A tryptophan projects from a β-strand of our target, small ribosomal subunit protein bS6m from Sordariomycetidae, offering a broad aromatic face to a partner. The starting design, a 75-residue minibinder, meets it with two helices and lays a strand along the target's C-terminal segment.

Target sequence: MLYETIGIVRSGHLPEVKELVLTAGKIILQQGGVIRDIRNWGTFSLPQAISRGQQRHTKGHYFIMRYDCGIKANEQVRKTLALDVRVIRSANVKLGNGKLETLSKFGEIRWDKLEGEV

Starting binder: GVEIEIEVEGFDAEDQERNRRILEKTLFEAVRKLKKQGFSDDEIERFQIAFVRAFFRAVRDGARRLRLRIRMPKQ

Nothing here is measured: the structures are predictions, and every statement about binding is inferred from them. Each step mutates the incumbent, the best binder so far.

## Step 1: Ala54Tyr

Ala54, on the binder's second helix, rests against target Trp111. With tyrosine here, predicted binding is essentially unchanged, and the starting design remains the incumbent. The binder shifts and the ring only grazes target Ile109, so the extra bulk apparently finds no pocket to fill.

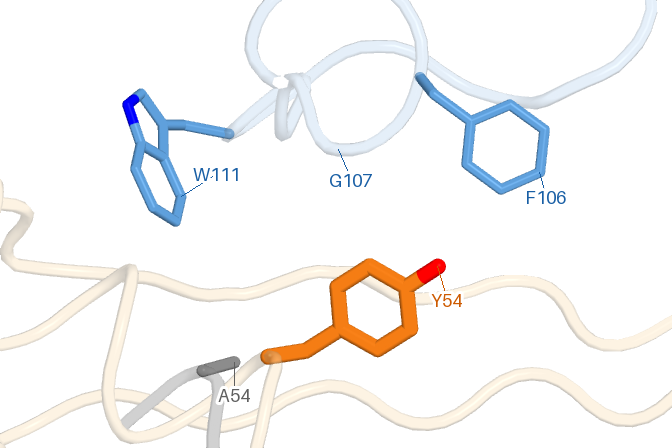
Ala54Tyr, with the old side chain in gray, the new one in orange, and target Phe106, Gly107 and Trp111 in blue. In every panel, a dashed line is a polar contact in that particular model; only those that persist from model to model count as bonds in the text.

## Step 2: Arg67Lys

On the binder's second strand, Arg67 holds target Asp112 through a backbone hydrogen bond and a salt bridge. Lysine comes out about level by the score and is not kept. In a shifted pose it merely brushes target Gly107 and Glu108, which suggests that the link to Asp112 is dispensable.

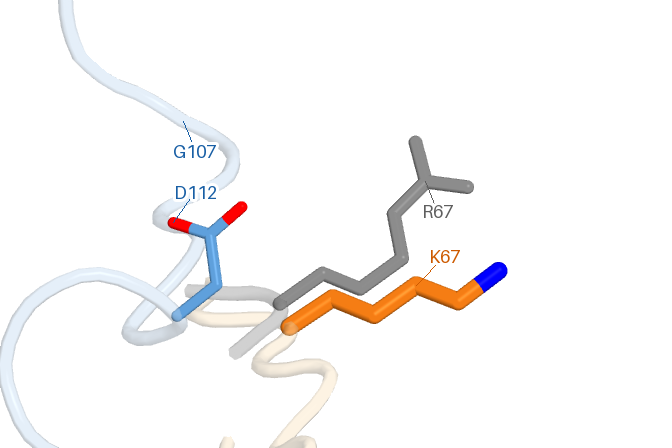
Arg67Lys beside target Gly107 and Asp112.

## Step 3: Asn19Asp, Arg20His, Asp42Ser

In the first helix, Asn19 touches target Trp41, while Arg20 hydrogen-bonds to that residue's backbone and leans on target Phe44. Asp42, in the second helix, pairs with target Lys105. Mutating all three is computed to be roughly neutral, and the incumbent stands. His20 still reaches Phe44, but Asp19 and Ser42 have no lasting partners. The lost polar contacts may be worth little, although opposing effects could cancel.

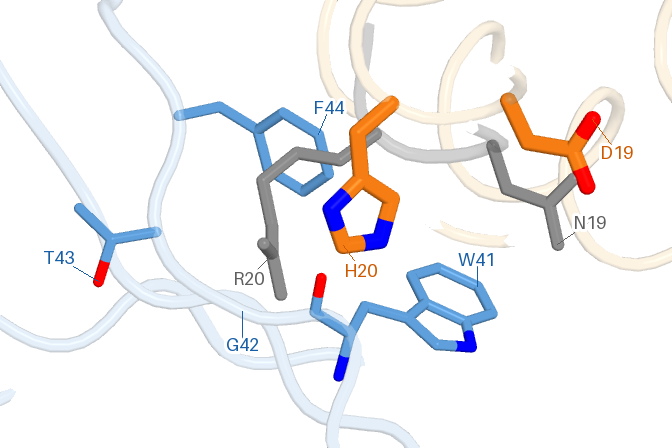
Arg20His and Asn19Asp with target Trp41, Gly42, Thr43 and Phe44.

## Step 4: Pro73Asp

Pro73, in the binder's tail, lies against target Phe106. The modelled interaction is about as strong with aspartate, so proline stays. The pose moves and Asp73 makes no stable contact, implying that this peripheral packing contributes little.

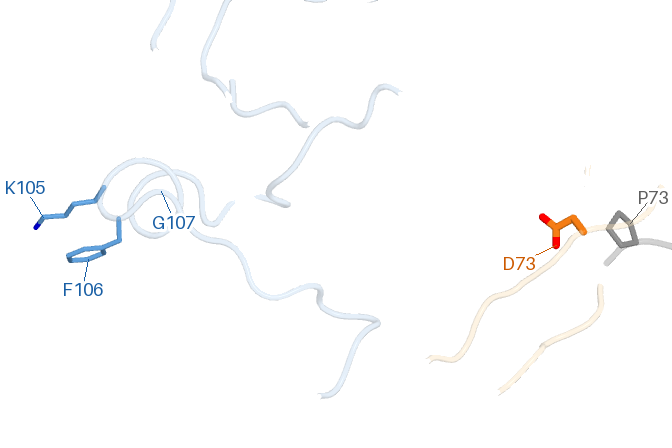
Pro73Asp near target Lys105, Phe106 and Gly107.

## Step 5: Arg65Gln

Arg65 of the second strand contacts target Leu114. Glutamine leaves predicted binding much as it was and is not adopted. The binder repositions with Gln65 free of the target, so this contact too seems expendable.

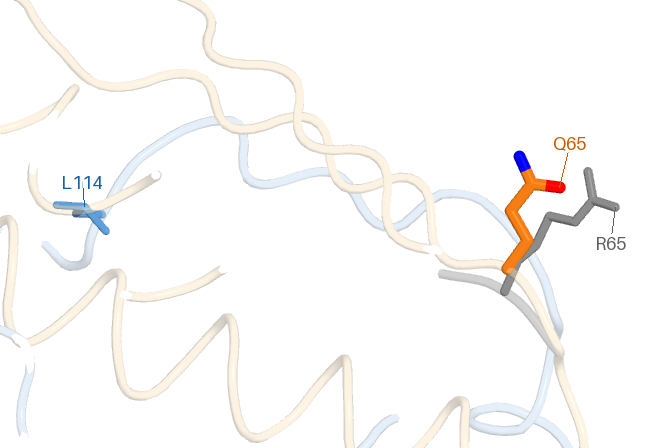
Arg65Gln and target Leu114.

## Step 6: Leu68Ala

Further along that strand, Leu68 nestles against target Ile109 and Trp111. Trimming it to alanine is computed to be unfavorable, and leucine is retained. The variant cannot be placed reliably on the target, so its contacts are unknown. Probably the strand needs this hydrophobic side chain as an anchor.

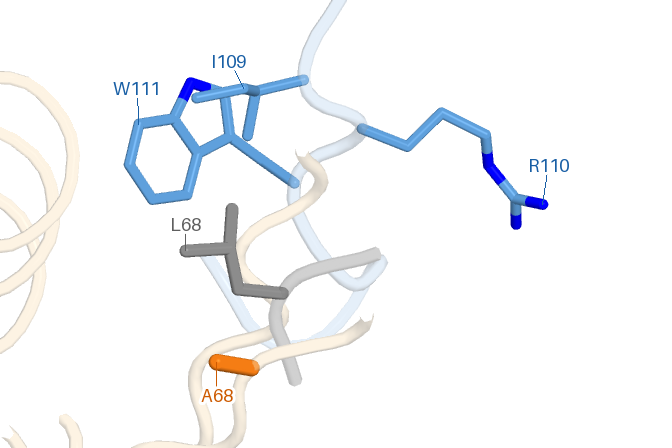
Leu68Ala laid onto the incumbent's pose, with target Ile109, Arg110 and Trp111.

## Step 7: Glu43Gln

Glu43, early in the second helix, touches target Lys105 and Phe106. Swapping its acid for an amide makes no real difference by the score, and the starting design carries on. Gln43 disengages as the pose shifts, so neither the charge nor the packing appears important.

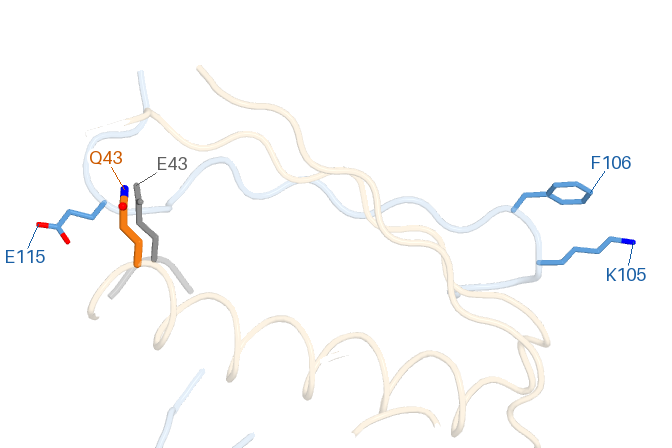
Glu43Gln with target Lys105, Phe106 and Glu115.

## Step 8: Ile49Leu

Ile49 sits midway along the second helix, against target Arg89. With leucine, the modelled interface improves greatly, and this variant becomes the incumbent. The binder resettles, and Leu49 reaches target Ile6, Ile8, Ser90 and Ala91, a largely nonpolar patch of sheet. Elsewhere, binder Val31 picks up target Gln48, and binder Arg53 leaves target Leu100. Since the two side chains are isomers, shape is the likely explanation: leucine branches farther from the backbone, which may fit the patch better, and it also suits a helix.

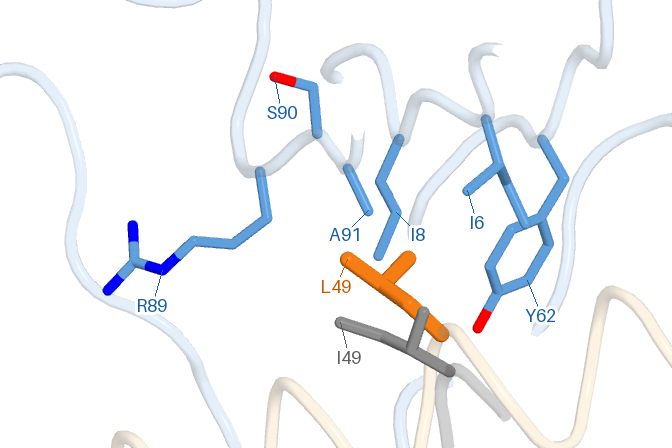
Ile49Leu among target Ile6, Ile8, Tyr62, Arg89, Ser90 and Ala91.

## Step 9: Arg57Tyr, Arg60Trp, Arg65Tyr

Three binder arginines become aromatic. In the incumbent, Arg57 hydrogen-bonds to the backbone of target Gly107, Arg60 bridges to target Asp37 while close to target Arg39 and Arg66, and Arg65 skims target Asp112. The combination is inferior by the score and is dropped.

Tyr57 hydrogen-bonds to target Glu4 and Arg66, Trp60 lies on target Arg39, and Tyr65 just reaches target Trp111. However, the pose changes, separating binder Leu49 from target Ala91, and binder Val52 and Arg53 from target Ile6. That lost central packing may outweigh the gains, though no single mutation can be blamed.

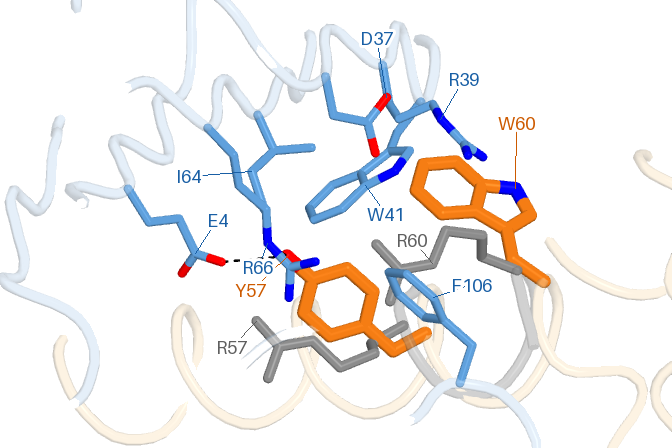
Arg57Tyr and Arg60Trp with target residues including Glu4, Asp37, Arg39, Ile64 and Arg66.

## Step 10: Glu45Asp

From the second helix, Glu45 touches target Ile50 and forms a salt bridge with target Arg89. Shortening it reduces predicted binding, so glutamate stays. Asp45 preserves the bridge in a shifted pose but loses Ile50, suggesting that reach matters here as well as charge.

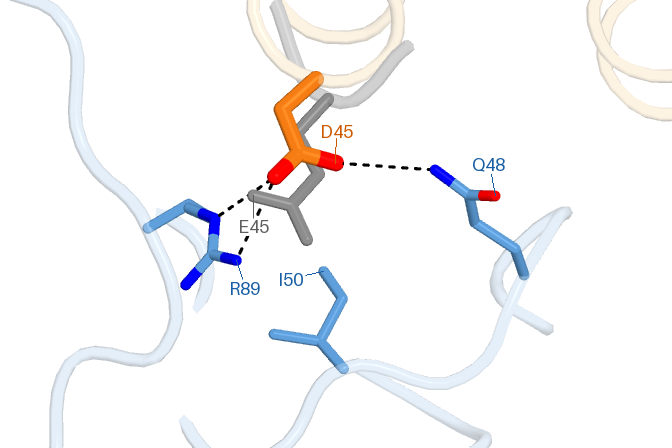
Glu45Asp beside target Gln48, Ile50 and Arg89.

## Step 11: Gly62Trp

Gly62 lies in the binder loop after the second helix and has no regular partner on the target. Tryptophan is far inferior by the score and is discarded. No trustworthy pose emerges, so contacts cannot explain the result. Perhaps the turn needs a backbone conformation that only glycine adopts easily.

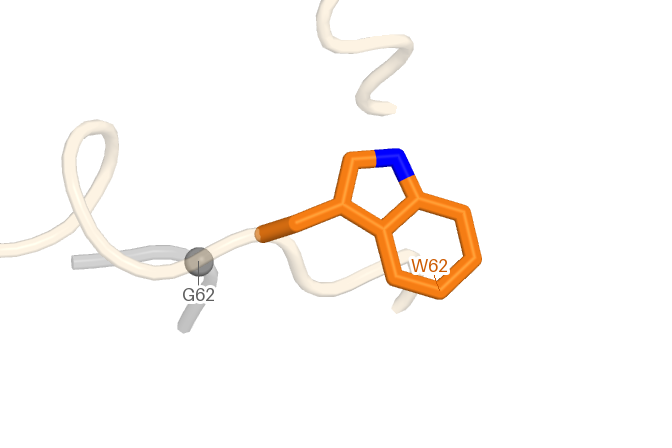
Gly62Trp, with no target residue near enough to draw.

## Step 12: Asp41Arg, Arg60Glu, Arg67Lys

Binder Asp41 makes glancing contact with target Gln48, Arg60 pairs with target Asp37 beside target Arg39 and Arg66, and Arg67 now rests on target Leu114. Predicted binding is improved by the triple mutation, and all three changes join Leu49 in the incumbent.

In the adjusted pose, Arg41 hydrogen-bonds to the backbone of target Ala49, and Lys67 meets target Glu108. Glu60 lies against target Trp41 and forms salt bridges with Arg39 and Arg66, despite the nearby Asp37. Turning repulsion from those arginines into attraction is a plausible cause, especially as Arg67Lys alone was neutral in the starting design, but nothing separates it from the effect of Arg41.

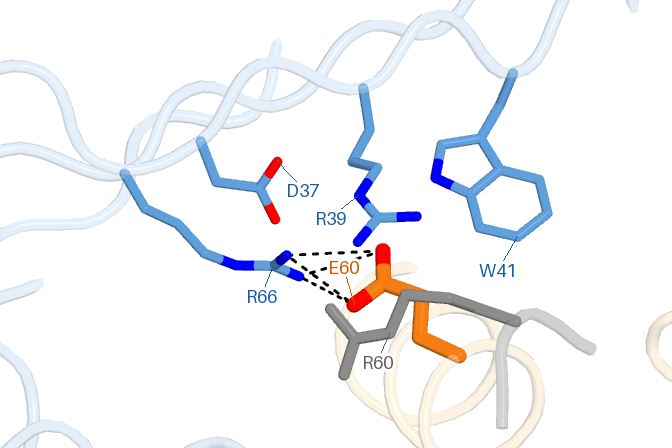
Arg60Glu among target Asp37, Arg39, Trp41 and Arg66.

## Step 13: Gln16Arg

Gln16, on the first helix, only grazes target Trp41. The modelled interaction gets weaker with arginine, and the incumbent holds. Arg16 brushes target Asn40, Trp41 and Gly42, contacts too faint to account for the decline.

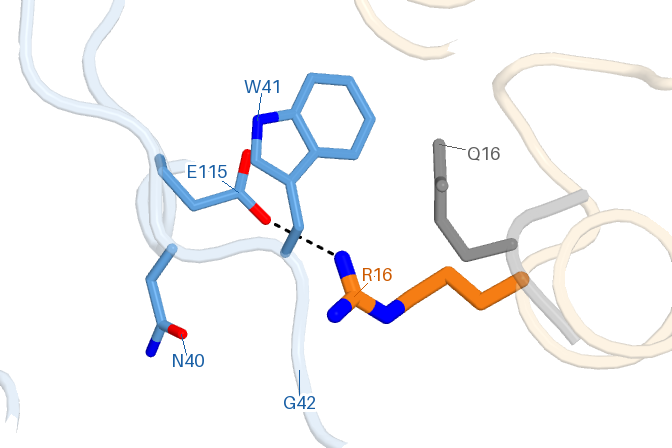
Gln16Arg with target Asn40, Trp41, Gly42 and Glu115.

## Step 14: Leu49Ala

Binder Leu49 covers target Ile6, Ile8, Ser90 and Ala91. When it is cut back to alanine, the modelled interface deteriorates sharply, so leucine remains. Ala49 has no persistent contact, and as the binder moves, its Val52 also loses Ile6. Taken with the isoleucine comparison, this argues that the patch needs both sufficient bulk and a particular shape.

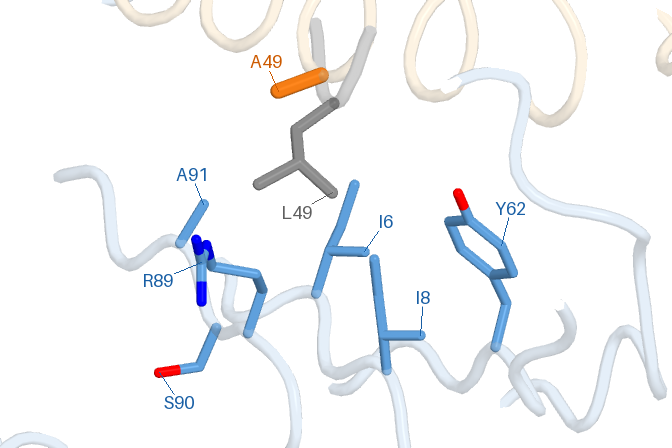
Leu49Ala with target Ile6, Ile8, Tyr62, Arg89, Ser90 and Ala91.

## Step 15: Val59Leu

Near the end of the second helix, Val59 sits against target Trp41. Leucine is computed to be strongly unfavorable and is not carried forward. The pose shifts, and Leu59 fails to hold the indole. Valine's compact branch probably fits a space that the longer side chain cannot.

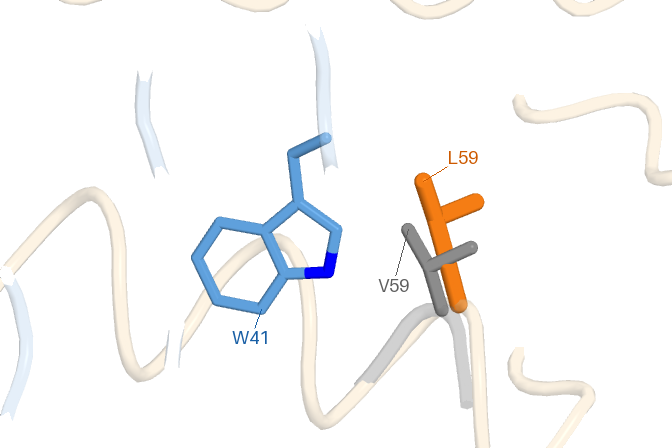
Val59Leu and target Trp41.

## Step 16: Arg46Asp

Arg46, on the second helix, has no consistent contact with the target in the incumbent. Reversing its charge gives a design that is superior by the score and takes over. Asp46 forms a salt bridge with target Arg89 and touches target Phe106, and the accompanying shift brings binder Asp42 onto Arg89 too. Together with Glu45, they make an acidic cluster that likely suits this target arginine better than another positive charge does.

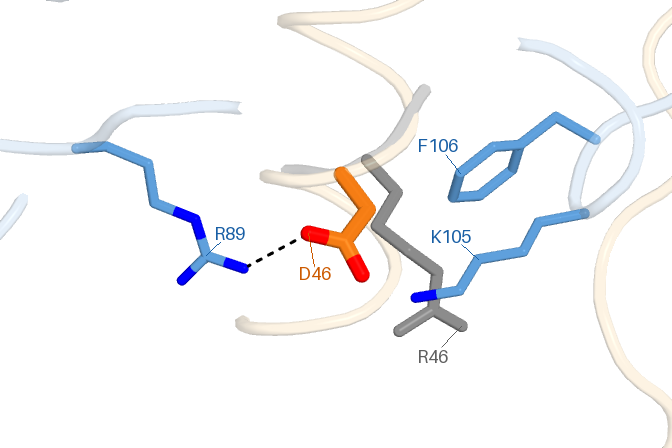
Arg46Asp near target Arg89, Lys105 and Phe106.

## Step 17: Gln16Arg

The mutation from step 13 now meets the incumbent carrying Asp46, where Gln16 still skims target Trp41. Predicted binding is greatly reduced, and glutamine is kept. Arg16 makes the same marginal contact, so the interface offers no clear explanation, although the direction agrees on both backgrounds.

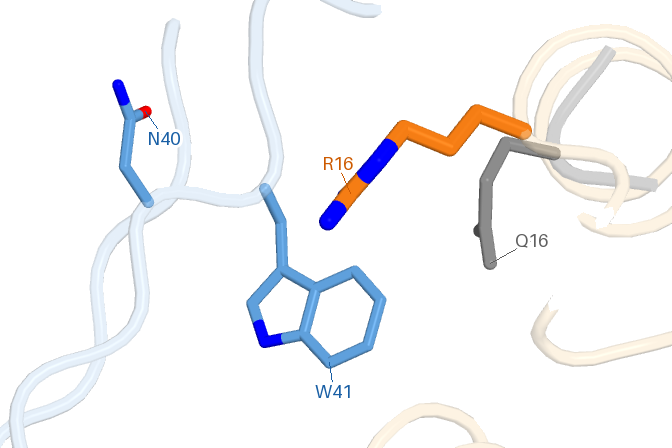
Gln16Arg beside target Asn40 and Trp41.

## What the target wants

The best design overall comes from step 16. It carries Asp41Arg, Arg46Asp, Ile49Leu, Arg60Glu and Arg67Lys, is far superior to the start by the score, and has a confidently predicted interface.

Final binder: GVEIEIEVEGFDAEDQERNRRILEKTLFEAVRKLKKQGFSRDEIEDFQLAFVRAFFRAVEDGARRLKLRIRMPKQ

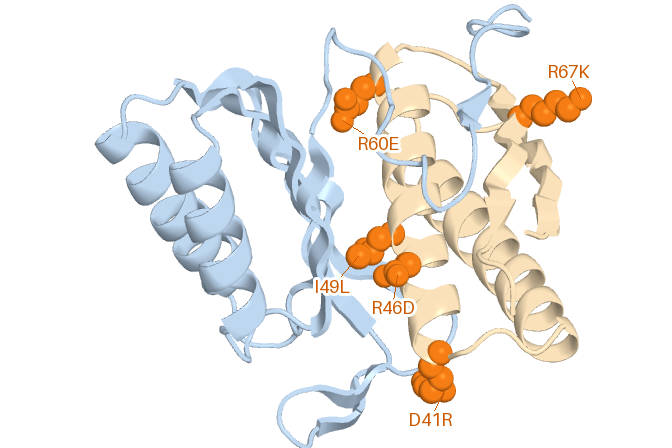
The final complex, with the target pale blue, the binder pale orange, and side chains that differ from the start as orange spheres.

The predictions favor a helix with a closely fitted hydrophobic face. That means leucine at binder position 49 over target Ile6, Ile8 and Ala91, and valine at 59 against target Trp41. Between them, binder Val52 and Phe56 extend the packing, while the first helix covers target Phe44 through Pro47, though these contacts are not tested individually.

Around this core, the models favor acids facing the target's arginines: glutamate at binder position 45 and aspartate at 46 for Arg89, and, less certainly, glutamate at 60 for Arg39 and Arg66. The binder's second strand pairs with the backbone of target Phe106, Glu108 and Arg110, and appears to need a substantial hydrophobic residue at 68 against target Ile109.

On the binder, the predictions argue against shrinking Leu49, Leu68 or Glu45, lengthening Val59, putting tryptophan at 62 or arginine at 16, and making 57, 60 and 65 aromatic together. Even conservative swaps deserve care on the central helix, where moving or adding a single carbon can change predicted binding greatly.